Mutating a minibinder against the ribosomal protein uS8m

The target was small ribosomal subunit protein uS8m from Saccharomycetales: MPLLHASNLCAHLQNVARVGRPLTSIPHNKLNLQIALGLYREGFLSGVQRGDIYGPDAVYTETTPQNVASRRLWIELKYRQNQPVLNSLKLVSKPSRRMVLTTEELRQLQLGRKVKFVNPPKIGEVILIKTPGKDGNVIDLNEACRRFLGGEVILRAS

The starting design was a 66-residue minibinder: SPYARILDEIAGEDLSAEAKEYALIQAYSYPRKAGKDYADLTEAERRRYVRKAVEKVREQIAEQNQ

The two are predicted to dock like this:
């Protein structure tokens, strides 16, 4: 289930940040990549790279039947003054309570209003939205509003 | 995303979906190396970074086939 994978991602990255590790890997799948790139775009990560269980790829490496099980995404965490920039990463939408909001509802969050069970973002906090459909992506709240998109509120990062 | 749109224009059909993914990830690395936030990039800067990433991937694939 996609939300279980996102929950594992949140727990893992928070643990890595808490112990101060500069580099870690996560399973290479579409949702993980979209979340990682979303966090990267917002300045929480220093790098995202394709790789395997041993480390990042040095050059472009295709996935094959022989290596598919070992493919990873390598995440470089960002630190300032010995503190992680990614301080908190929390799943919002849960299997028991999915938080799918319309573009208008996302606009209300952007304006600082609580919507259903979702609090508006605090200063410096980013909310990531999974837009629906095969061509959907994980984008921040402001981009979703600019593009008049609704979607599932996946996580918040601060 | 702007990068994905630009990537499809520049790479066309000569790069596989997986090679395009690699180029996309590479393109995101360039603003970081220049000390810039992705959100502050102009359209011209986005196109330049994506083109650079595509060219790099094409070079790597060509080297692997030699």
């Amino acid at each position: 289930m996609p939300l279980l994978h996102a929950s594992n991602l949140c727990a893992h990255l928070q643990n890595v940040a808490r112990v101060g590790r500069p580099l870690t890997s996560i399973p290479h799948n579409k949702l993980n990549l979209q979340i990682a790139l979303g966090l990267y775009r917002e300045g929480f990560l220093s790098g995202v790279q394709r790789g395997d269980i041993y480390g990042p790829d040095a050059v472009y490496t295709e996935t094959t039947p022989q290596n598919v099980a070992s493919r990873r995404l390598w995440i470089e965490l960002k630190y300032r003054q010995n503190q992680p920039v990614l301080n908190s990463l929390k799943l919002v939408s849960k299997p028991s309570r999915r938080m799918v909001l319309t573009t208008e509802e996302l606009r209300q969050l952007q304006l600082g209003r609580k919507v259903k069970f979702v609090n508006p973002p605090k200063i410096g906090e980013v909310i990531l939205i999974k837009t629906p459909g095969k061509d959907g992506n994980v984008i921040d709240l402001n981009e979703a509003c600019r593009r008049f998109l609704g979607g599932e509120v996946i996580l918040r990062a601060s | 995303s702007p990068y994905a749109r630009i990537l499809d224009e520049i790479a066309g059909e000569d790069l596989s979906a997986e090679a395009k993914e690699y180029a996309l990830i590479q393109a995101y690395s360039y603003p970081r190396k220049a000390g810039k936030d992705y959100a502050d990039l102009t359209e011209a800067e986005r196109r330049r970074y994506v083109r650079k990433a595509v060219e790099k991937v094409r070079e790597q694939i060509a080297e692997q086939n030699q």

Nothing here was measured; every structure and outcome is a computed prediction.

The binder laid its second helix across the site. At one end were the target's strand residue R50 and a loop carrying V59, Y60, E62 and T63. The target's L33, V48 and Q49 lined the middle, and its helical residues L37, Y40 and R41 formed the other end. All mutations were in the binder, and each step was built on and compared with the reference, the best design up to that point.

The first step was S16E/I25Q. S16 grazed the target's Y60, while I25 rested against its L33, Q49 and R50. The variant was predicted to bind far worse, with no reliable placement on the target. A polar amide may have suited the partly nonpolar middle poorly, though the two mutations were not separated.

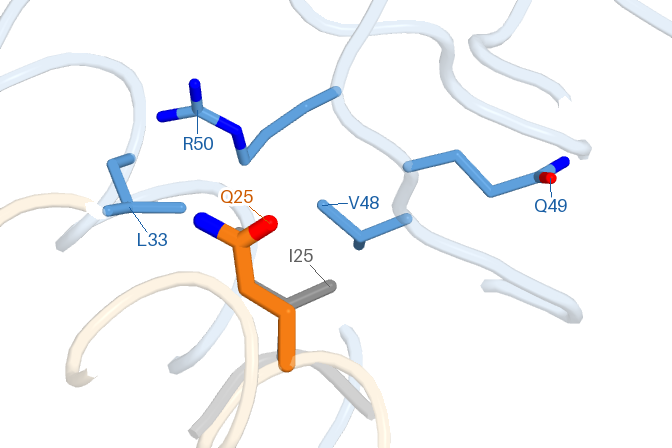
I25Q overlaid on the earlier pose beside target L33, V48, Q49 and R50, with the old side chain gray, the new one orange and target residues blue. Throughout, dashed lines are the polar contacts of just the one model drawn; the discussion ignores those that don't recur across predictions.

Y22N/S29Y replaced a ring lying against the target's R50, V59 and Y60, and a serine with no lasting contact. This was predicted to be very harmful. No convincing complex emerged, perhaps because asparagine could not cover the surface that tyrosine had.

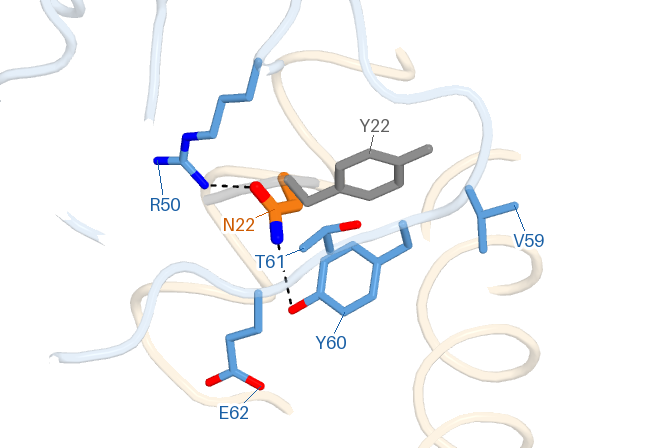
Y22N near target R50, V59 and Y60.

E18D shortened an acid that formed a salt bridge with the target's R50 and hydrogen bonds with T63, while lying close to the like-charged E62. It was predicted to bind better and became the reference. D18 kept the bridge and the T63 bonds, adding hydrogen bonds to Y60 and, through its own backbone, to R50. The shorter reach probably fitted this polar cluster more neatly and eased repulsion from E62.

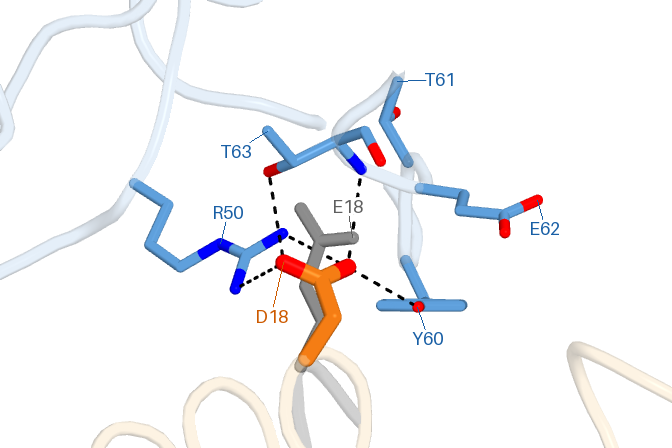
E18D among target R50, Y60, E62 and T63.

Next came D18F/Y28F/Y38F/I61F. Besides the aspartate, this changed Y28, which lay on the target's L37, Y40 and R41 and hydrogen-bonded to the latter two, and Y38 and I61, which touched its R41 and Y60 respectively. Predicted binding was far worse, and the model found no dependable pose. Losing the aspartate's polar network was a plausible contributor.

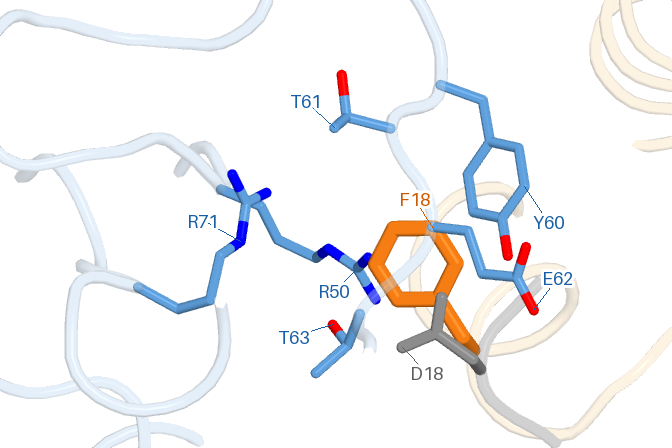
D18F overlaid on the earlier pose, near target R50, Y60 and T63.

In A19Y/R32A, the original alanine sat against the target's Y60 and made a backbone hydrogen bond to it, while R32 by now only brushed its Y40 and S46. The pair was predicted to be harmful. A32 touched Y40 and Y19 still met Y60, but the backbone bond disappeared, and the binder's Y22 and Q60 lost the target's V59. Bulk at position 19 may have pushed the binder away from that loop.

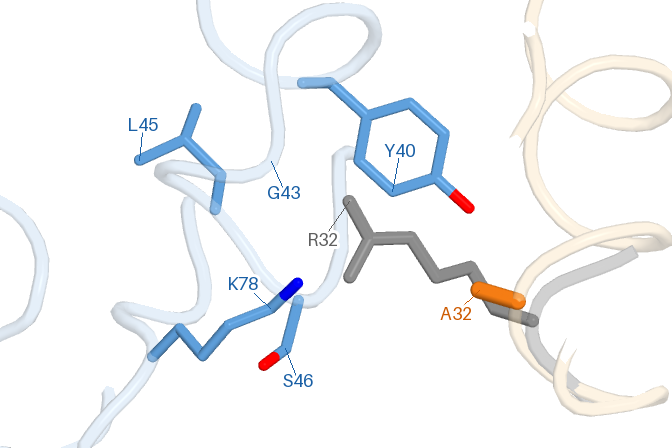
R32A near target Y40, S46 and K78.

E21L/Y22W/I25M/Y28A reworked the face of the second helix, including E21, which hydrogen-bonded to the target's H28, touched L33 and paired with R50. The result was predicted to bind far worse. W22 and M25 found packing partners, but L21 lost both polar interactions, A28 retained only the target's Y40, and the backbone bonds from the binder's D18 and A19 vanished. Nonpolar contact apparently could not make up for these losses.

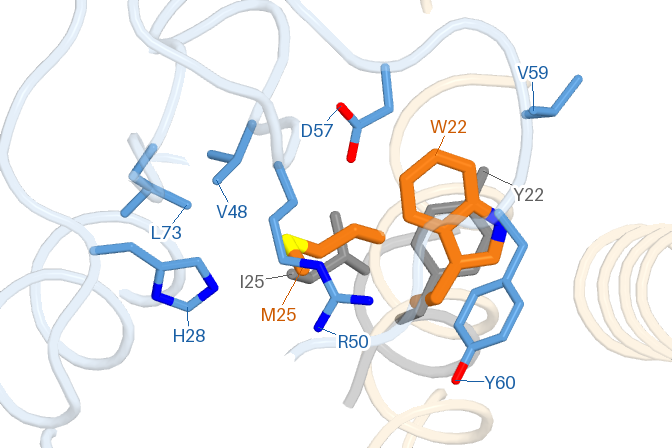
Y22W and I25M near target V48, R50, D57, V59 and Y60.

S16W put a large ring where serine had skimmed the target's Y60. It was predicted to be harmless but no help, so the reference stood. W16 packed against and hydrogen-bonded to the target's Y60 and E62, gains that left the unchanged outcome unexplained.

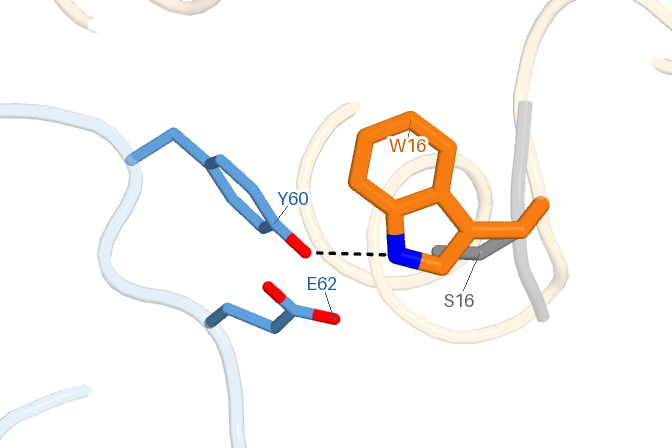
S16W beside target Y60 and E62.

I25T/R32Q altered an isoleucine touching the target's L33 and R50, along with the loosely engaged arginine. Binding was predicted to be better, and both mutations were carried forward. T25 touched R50, and Q32 settled against the target's S46. These modest changes neither explained the gain nor showed which mutation supplied it.

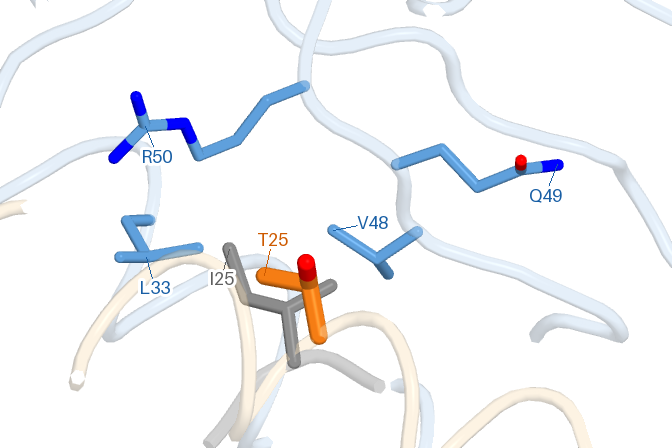
I25T near target L33, V48, Q49 and R50.

A19F enlarged only the alanine nestled against the target's Y60. The variant was predicted to bind worse. F19 hardly met Y60 and lacked the backbone hydrogen bond, as Y19 had, suggesting that a small side chain allowed the close approach this bond required.

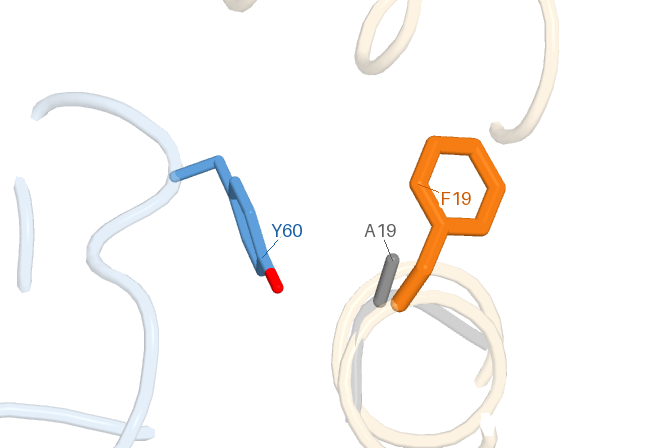
A19F beside target Y60.

E21N shortened and neutralized the glutamate that reached the target's H28, L33 and R50. This was predicted to be harmful. N21 made only glancing contact with all three, so both length and charge probably mattered.

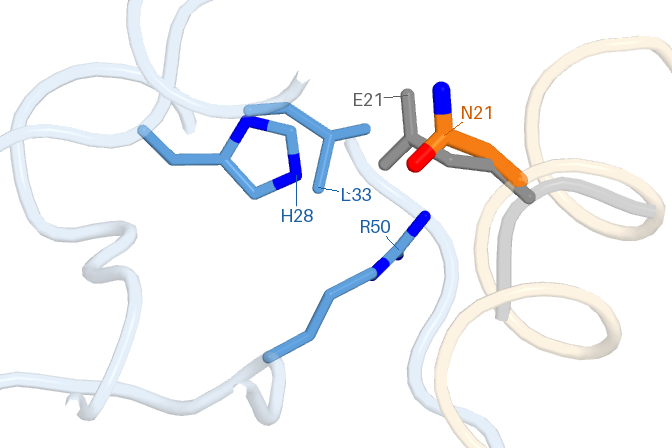
E21N near target H28, L33 and R50.

S1D/E21S/Y28E/Y38F changed that glutamate again, plus three residues then touching the target's R41. Together they were predicted to be very harmful. E28 gained a salt bridge to R41, F38 met the target's Y40 and R41, and D1 hydrogen-bonded to its N137, but S21 lost the bonds to H28 and R50. Given E21N, that loss likely contributed.

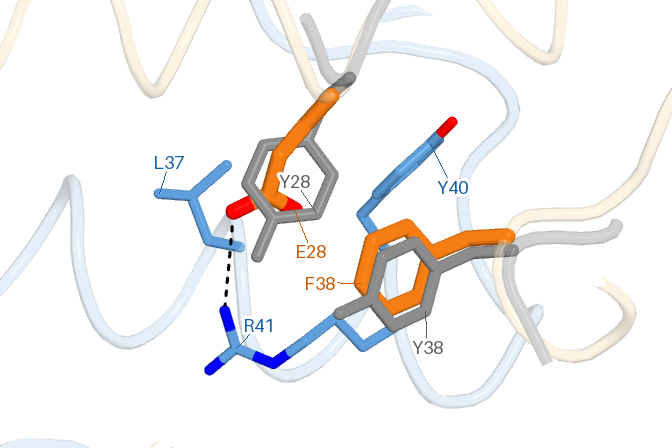
Y28E and Y38F against target L37, Y40 and R41.

Y22P/L24Q/Y28V/I61N replaced both interface tyrosines of the second helix, a leucine grazing the target's L37 and an isoleucine on its Y60. The design was predicted to bind far worse and could not be placed with confidence. Proline may have distorted the helix, compounding the loss of packing surface.

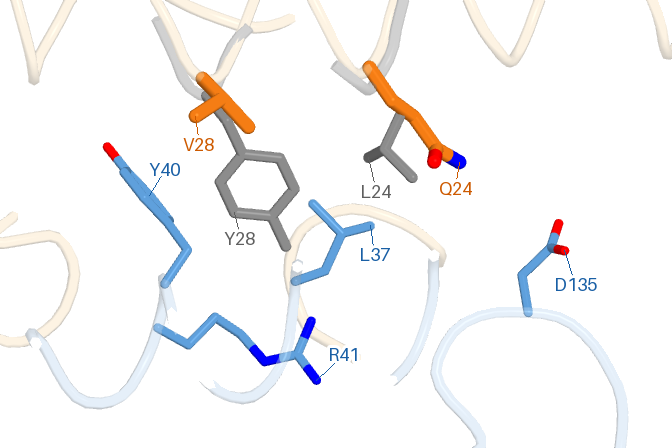
Y28V and L24Q overlaid on the earlier pose, near target L37, Y40 and R41.

Y3F/G12A/Y28L/Y38F changed two first-helix residues without persistent target contacts, together with Y28 on the target's L37, Y40 and R41 and Y38 on its R41. The set was predicted to be helpful and became the reference. F3 now covered L37, Y40 and R41, while L28 and F38 leaned on Y40, with L28 preserving the backbone bond. The smaller leucine may have made room for F3, and A12, still away from the target, may have steadied its helix. None of the four was tested alone.

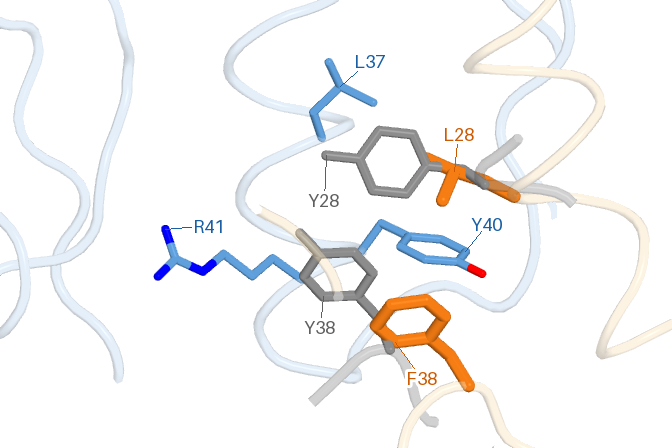
Y28L and Y38F against target L37, Y40 and R41.

L28K put a charge where leucine lay on the target's Y40. This single mutation was predicted to be very harmful. K28 kept the backbone bond but lost the packing, and the binder's F3 parted from L37 and R41. Lysine probably disrupted the nonpolar cluster and may have been repelled by R41.

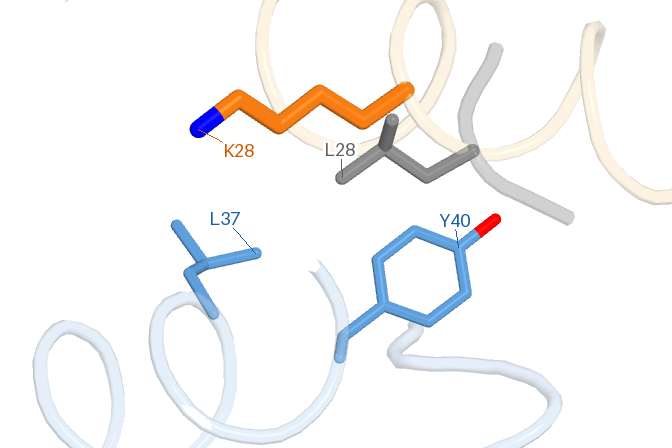
L28K near target L37 and Y40.

D18N/E21L/D37S/F38L removed both acids paired with the target's R50, a third now paired with its K78 and R80, and a ring on its Y40. Predicted binding was far worse, with no trustworthy pose. Stripping these salt bridges together seemed the likeliest cause.

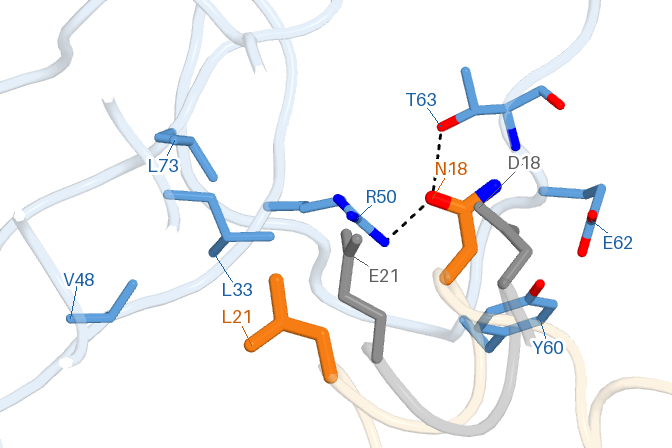
D18N and E21L near target L33, R50, Y60 and T63.

F3L/F38L exchanged the two rings touching the target's Y40 for leucines. The variant was predicted to bind worse. L38 still reached Y40, whereas L3 kept only L37 and R41, suggesting that phenylalanine filled this patch more completely.

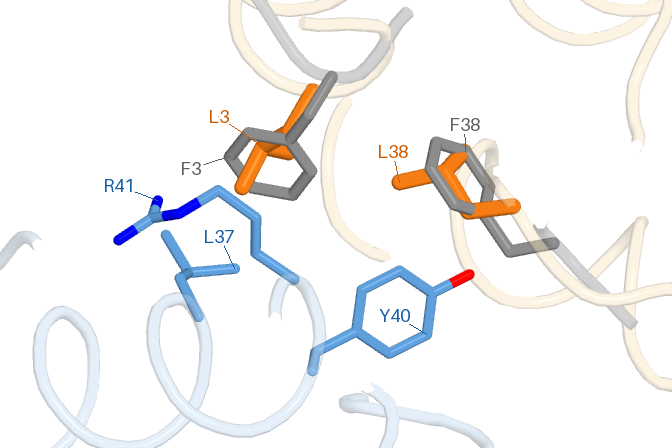
F3L and F38L against target L37, Y40 and R41.

Q60N shortened a third-helix amide that rested on the target's V59 and Y60 and hydrogen-bonded to the Y60 backbone. It was predicted to be neutral and was not kept. N60 preserved those contacts, so either amide apparently served.

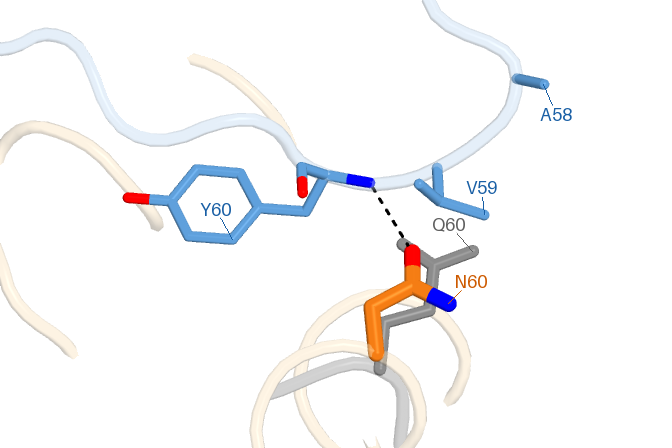
Q60N beside target A58, V59 and Y60.

The best design carried Y3F/G12A/E18D/I25T/Y28L/R32Q/Y38F, had a confidently modelled interface and was predicted to bind far better than the start: SPFARILDEIAAEDLSADAKEYALTQALSYPQKAGKDFADLTEAERRRYVRKAVEKVREQIAEQNQ

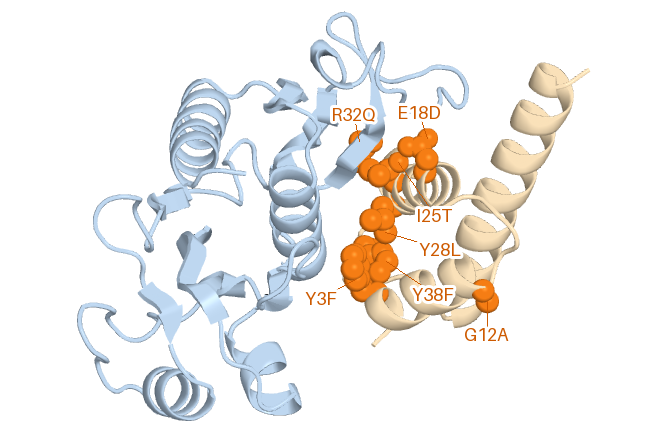
The final complex, with the target pale blue, the binder pale orange and side chains that differ from the start as orange spheres.

The predictions favored a binder holding both ends of the site. Around the target's R50 and Y60, they preferred aspartate at binder position 18, a small alanine at 19 and glutamate at 21. Tyrosine remained at 22, where replacements were tried only in combinations, and either amide sufficed at 60. At the target's L37, Y40 and R41, they favored a nonpolar group of binder residues: F3, L28 and F38. The binder's T25 and Q32 helped as a pair, while its D37 offered an acid to the target's K78 and R80. The predictions argued against aromatic bulk at 19, lysine at 28, trimming both phenylalanines to leucine, and giving up the acids that engaged R50.